Biochemist: The target is a MafI family immunity protein from Mannheimia: MKKLLRYLDRVLPIEDINNADDFINYQEYGIALELICVQLYEYDKAIDHHTKNLILELILDMNLNEELVDGIRLGDTPDSASVHASAI

The starting nanobody is: EVQLQESGGGLVQAGGSLRLSCAASGSGVSIYSAGWYRQAPGKQREVVAVIYGNGNTKYVDSVKGRFTISRDNAKNTVYLQMNSLKPEDTAVYYCNVLVKSGRFSAEWGKGTLVTVSS

Here is the predicted structure of the unmutated complex.
């Protein structure tokens, strides 16, 4: 979980990363993972195939809804500010 | 904007029961998942019970068989039924919801005090 958050630090807003980290500190990994998935979809962020597979494995291990992963877009190498940073 | 209303706390004798409620309000509000957390005096906040988006539940071992988390999607309300209460259940109980109202957010309630007397 903490490894996944480090990959996502450049992809999701800091408030989402901090919220997920708080749930991890409470040892509530399922809510943290649901938050990550819904926010990746909400912000239309792309992640690589390895990261998406890791998320799916965690979803399956925690018996969460696999459909959370279906809406997450695959891409090359997402950044936390990828779209607007690349525009300059 | 999402607003949370917690209720149902109070003073109860050991062996008694309480039902906590956490109602979400807002334009087009929809709860995806929710949990109850508690903080006893001098202790860190701990998870008590969680209901995930698929309906699966999880409980801390000390409340299994005594507490039941549930939700009513039509009312956008999450419940914690607390039976066979013990003095060690005394804490401030906090609701947290993963909720959509336009956008998803994680929202915390203000907390409701539960006091269990021996």
């Amino acid at each position: 979980m903490k490894k996944l958050l480090r990959y996502l630090d450049r992809v999701l807003p800091i408030e989402d990363i901090n919220n997920a980290d708080d749930f991890i500190n409470y040892q509530e990994y399922g809510i943290a993972l649901e938050l990550i998935c819904v926010q990746l979809y909400e912000y239309d962020k792309a992640i690589d195939h390895h990261t998406k597979n890791l998320i799916l494995e965690l979803i399956l291990d925690m018996n969460l809804n696999e459909e959370l992963v279906d809406g997450i877009r695959l891409g090359d190498t997402p950044d936390s500010a990828s779209v607007h940073a690349s525009a300059i | 904007e999402v607003q949370l209303q917690e209720s149902g706390g109070g003073l109860v004798q050991a062996g008694g029961s309480l039902r906590l409620s956490c109602a979400a309000s807002g334009s087009g509000v929809s709860i995806y998942s929710a949990g109850w957390y508690r903080q006893a005096p001098g202790k860190q906040r701990e998870v008590v019970a969680v209901i995930y988006g698929n309906g699966n539940t999880k409980y801390v071992d000390s409340v299994k068989g005594r507490f039941t988390i549930s939700r009513d999607n039509a009312k956008n309300t999450v419940y914690l039924q607390m039976n066979s209460l013990k003095p060690e259940d005394t804490a401030v109980y906090y609701c947290n919801v993963l909720v959509k109202s336009g956008r998803f957010s994680a929202e915390w309630g203000k907390g409701t005090l539960v006091t269990v007397s021996s």

Structural biologist: All structures here are models, and the effects on binding are estimates that no experiment has tested.

Biochemist: Numbering sequentially along each chain, the first step is Y to P at position 32, in the binder's CDR1. The tyrosine rests against target E34 and L68. What happens?

Structural biologist: Predicted binding is far weaker, with no reliable pose. Proline removes the aromatic ring and may also distort the loop. The starting design remains the parent, the best so far on which edits are made.

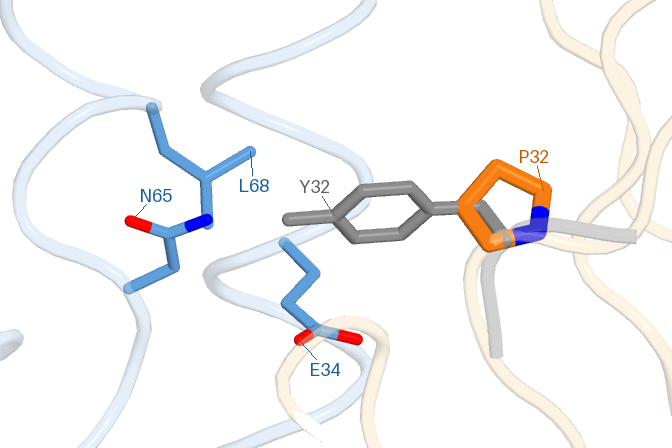
Y to P at position 32, overlaid on the parent's pose near E34, N65 and L68, with the old side chain gray, the new orange and target residues blue. Only one of the repeated predictions is pictured each time, with dashes for its possible hydrogen bonds; the text goes by what most predictions agree on, which may be fewer bonds.

Biochemist: What about Y to H at position 52, in CDR2? The tyrosine hydrogen-bonds to target E28 and packs against E28, G30, I31, E34 and L64.

Structural biologist: That is predicted to bind worse, so the parent stays. Histidine keeps most of the packing and hydrogen-bonds to target E34, but loses E28, probably because it is too short.

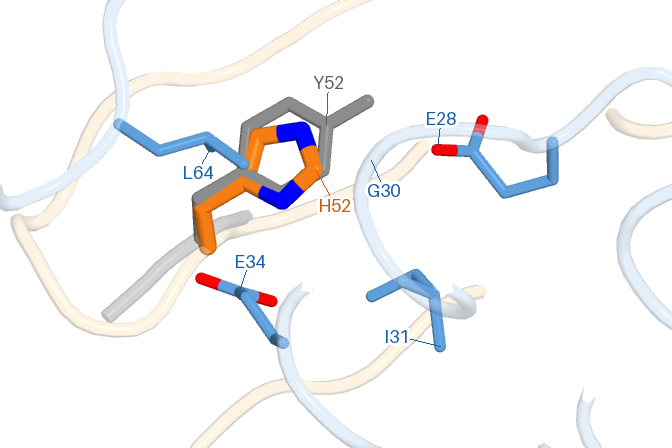
Y to H at position 52, with target E28, G30, I31, E34 and L64.

Biochemist: And Y to R at position 52, replacing that same ring between target E28 and E34?

Structural biologist: The predicted effect is strongly negative, and we keep tyrosine. No dependable pose emerges. Despite the nearby glutamates, a flexible, charged chain seems a poor substitute for a ring against target I31 and L64.

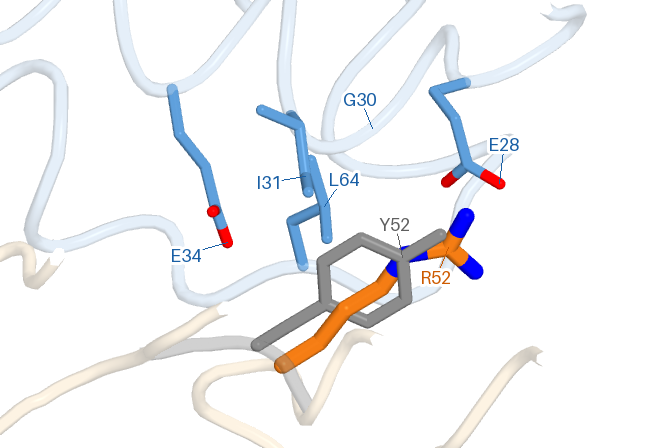
Y to R at position 52, with target E28, G30, I31, E34 and L64.

Biochemist: How does Y to N at position 32 fare, where the ring meets target E34 and L68?

Structural biologist: Predicted affinity is lower, so it is dropped. Asparagine hydrogen-bonds to target E34 but leaves L68. Binder Y37 and W108 lose target F23, and binder R103 loses E42, though binder A106 gains F23. The new bond apparently cannot replace the packing.

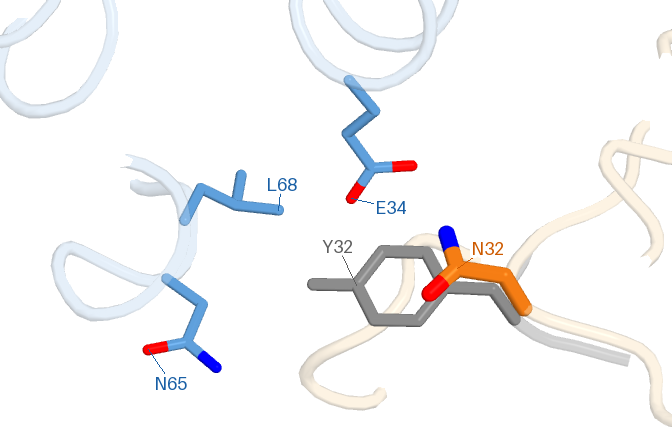
Y to N at position 32, with target E34, N65 and L68.

Biochemist: Now take Y to W at position 32, S to G at 33, V to R at 50 and Y to F at 52. Besides the tyrosines' contacts, binder S33 hydrogen-bonds to target E34, and binder V50 touches target E28 and I31.

Structural biologist: Together they are expected to hurt badly, and none is kept. Without a trustworthy pose or separate tests, no single edit can be blamed.

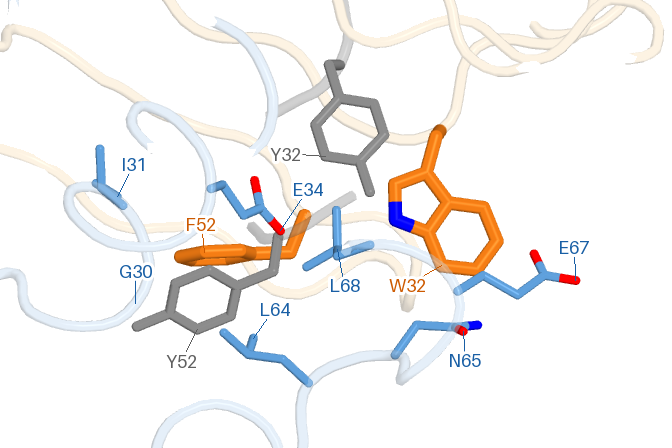
Y to F at position 52 and Y to W at 32, with target residues including I31, E34, L64 and L68.

Biochemist: In CDR3, what does F to Y at position 104 do? The phenylalanine lies against target V38.

Structural biologist: Predicted binding is about the same, and the parent stands. The ring still meets target V38, and the hydroxyl finds no partner.

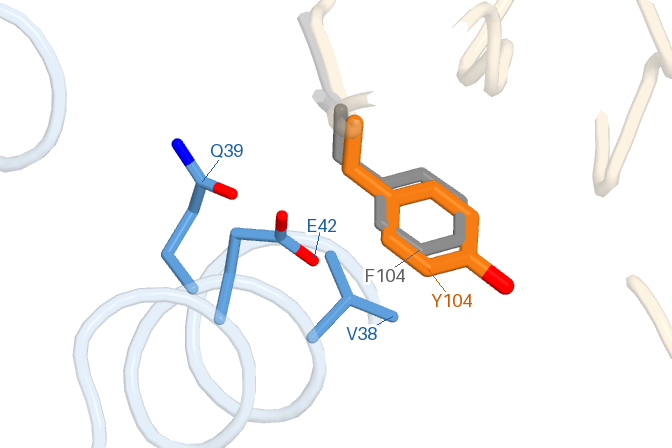
F to Y at position 104, with target V38, Q39 and E42.

Biochemist: And F to L at position 104, again starting from that contact with target V38?

Structural biologist: It is predicted to bind worse and is set aside. Leucine reaches target L35 and Q39 as well as V38, so the contacts don't explain the loss.

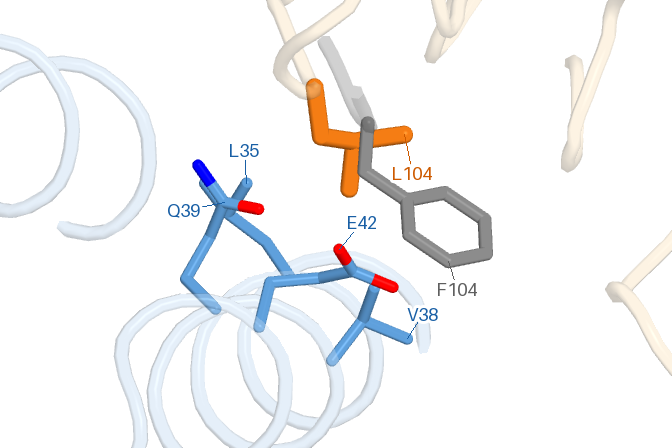
F to L at position 104, with target L35, V38, Q39 and E42.

Biochemist: Consider Y to F at position 52, G to E at 102, R to S at 103 and F to Y at 104. Binder Y52 bonds to target E28, G102 grazes target E42, R103 packs against target E42 and Y43 and bonds to Y43, and F104 meets target V38.

Structural biologist: The predicted effect is negative, so the parent holds. Binder F52 keeps its packing but loses the hydrogen bond, while E102 and S103 only brush target E42. Binder Y104 adds a backbone hydrogen bond with target Q39, and binder A106 gains target F23. The losses at 52 and 103 may both matter, but neither is isolated.

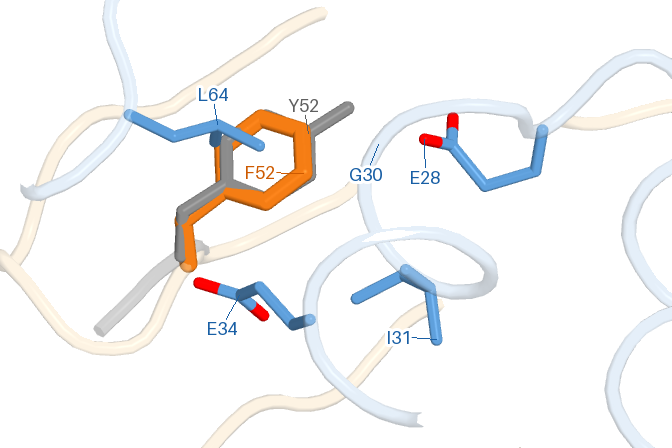
Y to F at position 52, with target E28, G30, I31, E34 and L64.

Biochemist: What about G to D at position 102 alone? The glycine hardly reaches target E42.

Structural biologist: Predicted affinity is essentially unchanged, and glycine stays. Aspartate remains at the margin. Binder K100 gains a salt bridge to target E42, with no evident benefit.

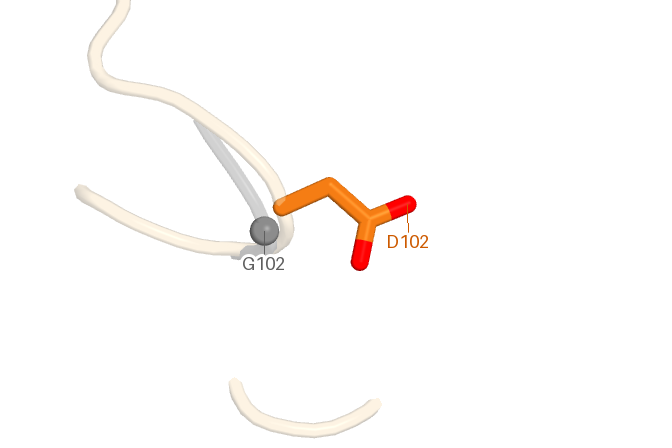
G to D at position 102, with no target residue close enough to draw.

Biochemist: Back in CDR1, how about S to N at position 33? The serine hydrogen-bonds to target E34.

Structural biologist: This is predicted to bind better and becomes the parent. Asparagine keeps the bond and also packs against target I31, although binder L98 loses target E34. The larger polar side chain probably fills the space better.

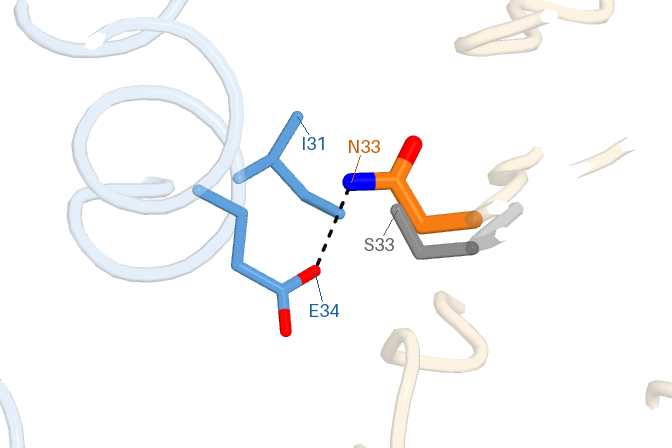
S to N at position 33, with target I31 and E34.

Biochemist: And A to V at position 106, in CDR3? The alanine only skims target N19 and L35.

Structural biologist: Predicted binding is stronger, so valine joins N33 in the parent. It packs against target N19, F23 and L35, likely filling a largely hydrophobic gap that alanine leaves open.

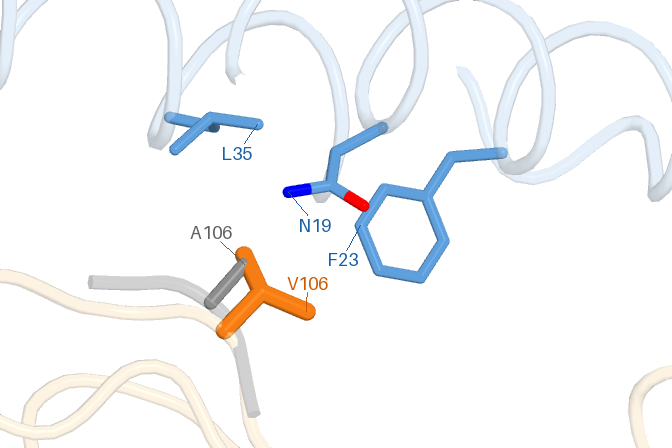
A to V at position 106, with target N19, F23 and L35.

Biochemist: Now take N to H at position 33, G to K at 53, F to N at 104 and V to S at 106. Binder N33, F104 and V106 make the contacts described, and G53 bonds to target E34 through its backbone.

Structural biologist: Predicted affinity is much lower, and all are discarded. The pose is too uncertain to read. Lost hydrophobic packing and crowding near target E34 are both plausible causes.

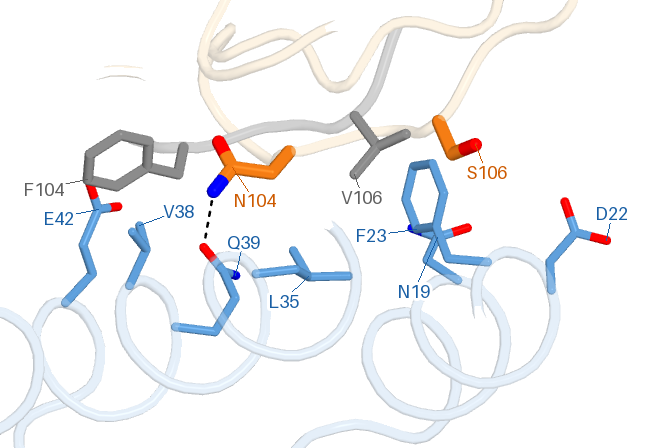
V to S at position 106 and F to N at 104, with target residues including F23, L35, V38 and E42.

Biochemist: What does F to T at position 104 do, replacing the ring on target V38?

Structural biologist: The predicted effect is roughly neutral, so phenylalanine stays. Threonine leaves target V38, packs against Q39, makes backbone hydrogen bonds with Q39 and E42, and bonds to E42 again. Binder Y32 picks up target V38. These gains may offset the missing ring.

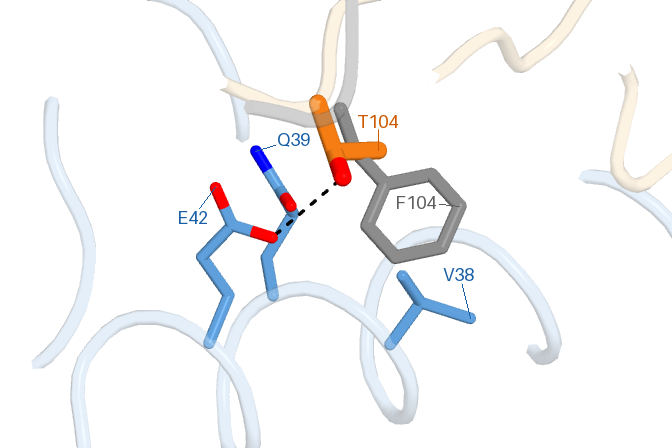
F to T at position 104, with target V38, Q39 and E42.

Biochemist: How does Y to N at position 32 fare in this newer parent? The tyrosine still meets target E34 and L68.

Structural biologist: Again it is expected to hurt, and is not kept. Asparagine now scarcely touches target E34. Similar results in both backgrounds suggest the ring's packing matters.

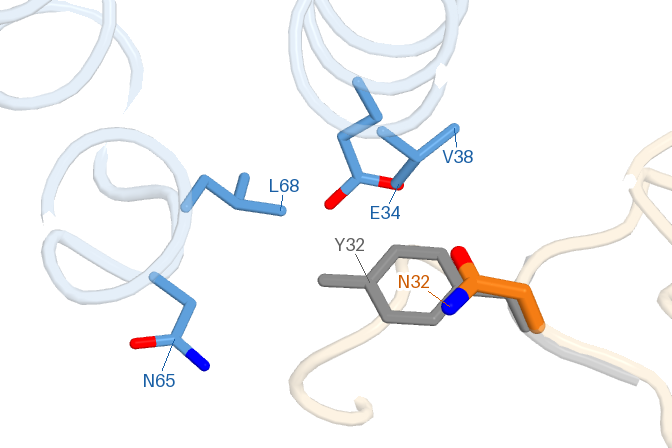
Y to N at position 32, with target E34, V38, N65 and L68.

Biochemist: Consider Y to D at position 32, V to R at 50, G to S at 102 and F to N at 104. The old residues meet, respectively, target E34 and L68, E28 and I31, the edge of E42, and V38.

Structural biologist: That combination is predicted to bind far worse, leaving the parent unchanged. There is no convincing pose. Aspartate could repel target E34 and arginine could crowd I31, but their effects cannot be separated.

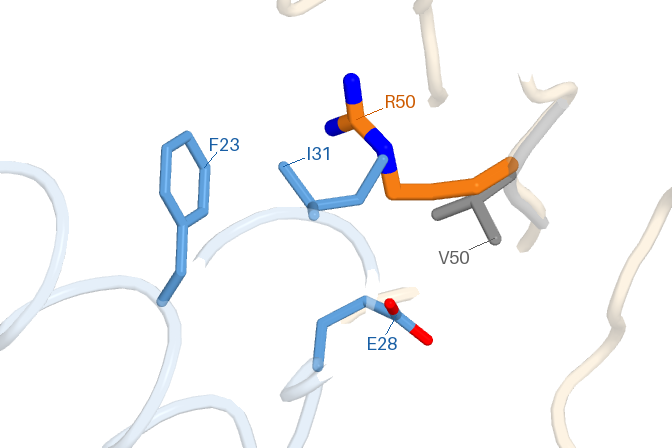
V to R at position 50, overlaid on the parent's pose near target F23, E28 and I31.

Biochemist: What about N to P at position 96, at the base of CDR3? The asparagine sits against target F23.

Structural biologist: The predicted effect is large and negative, so asparagine stays. Proline still touches target F23, so the contacts offer no explanation. Losing a backbone NH may disturb the strand supporting the loop.

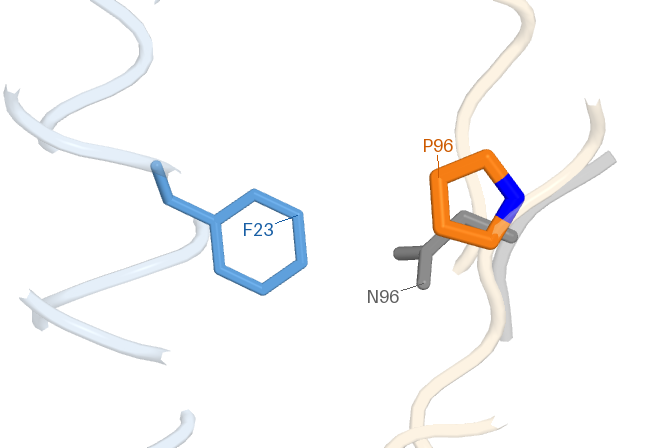
N to P at position 96, with target F23.

Biochemist: Now take Y to F at position 32, K to R at 58, V to A at 99 and F to Y at 104. Binder Y32 meets target E34 and L68, K58 in CDR2 forms a salt bridge with target E28, V99 has no consistent contact, and F104 meets target V38.

Structural biologist: Predicted affinity is higher, and all four enter the parent. Binder F32 adds target V38, R58 keeps the salt bridge and bonds to the backbone of target Q27, and Y104 adds target E42. Binder A99 still makes no lasting contact. Extending existing contacts may explain the gain, but no edit earns individual credit, and Y104 alone was predicted to be neutral earlier.

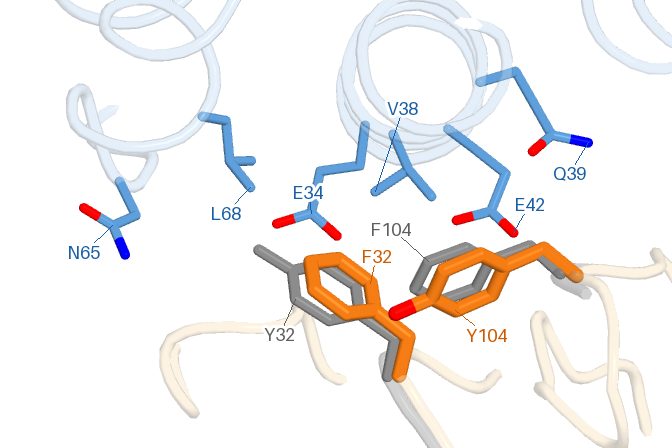
Y to F at position 32 and F to Y at 104, with target residues including E34, V38, E42 and L68.

Biochemist: And G to R at position 53, in CDR2, where the backbone bonds to target E34?

Structural biologist: Predicted binding is much weaker, so glycine stays. The backbone bond survives, but arginine forms no salt bridge. Binder Y37 and W108 lose target F23, and Y52 loses its packing against target E28, while binder V47 gains target E28 and R103 bonds to target Y43. The bulk seems to shift the whole interface.

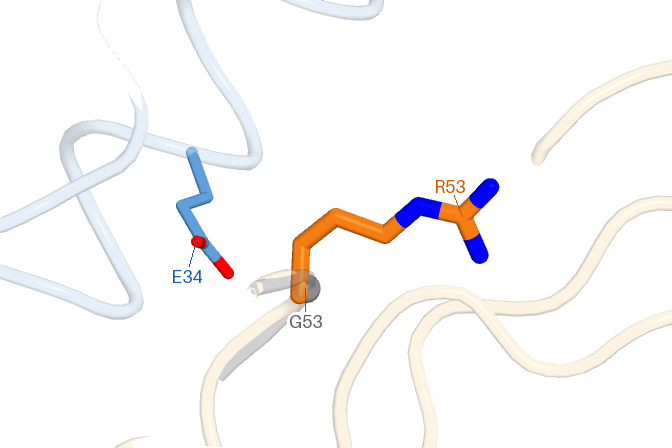
G to R at position 53, with target E34.

Biochemist: Which design is best overall?

Structural biologist: The parent carrying F32, N33, R58, A99, Y104 and V106, which is predicted to bind far better than the start, with a confidently modeled interface: EVQLQESGGGLVQAGGSLRLSCAASGSGVSIFNAGWYRQAPGKQREVVAVIYGNGNTRYVDSVKGRFTISRDNAKNTVYLQMNSLKPEDTAVYYCNVLAKSGRYSVEWGKGTLVTVSS

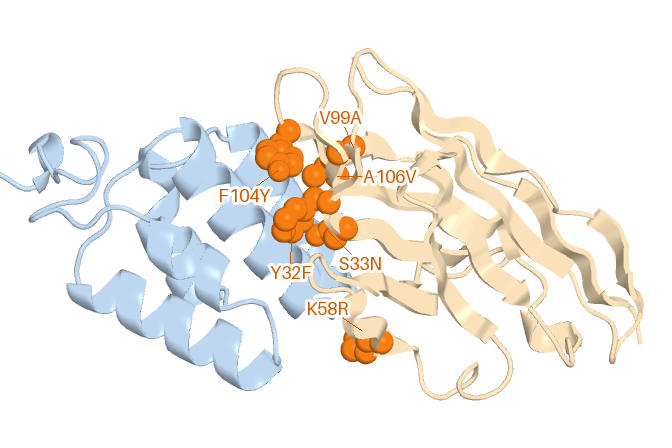
The final complex, with the target pale blue, the binder pale orange and the changed side chains as orange spheres.

Biochemist: So what does this target want from a binder?

Structural biologist: The predictions favor close packing on its helices, with polar bonds alongside. On the binder, that means an aromatic ring at 32 against target E34, V38 and L68, and asparagine at 33 against I31 and E34. Tyrosine suits 52, bonding to target E28 while covering I31 and L64, and a positive side chain at 58 pairs with E28. Valine suits 106, filling the space by target N19, F23 and L35. Binder Y37 and W108 cover target F23 and Y26, and binder N54 and N56 bond to the backbone of target N63, though these are never varied. Position 104 tolerates phenylalanine, tyrosine or threonine, but fares worse with leucine.

The predictions disfavor proline at 32 or 96, asparagine at 32, histidine at 52, and arginine at 52 or in place of glycine 53. Nearby target glutamates are not reason enough to add positive charge where it may spoil the fit.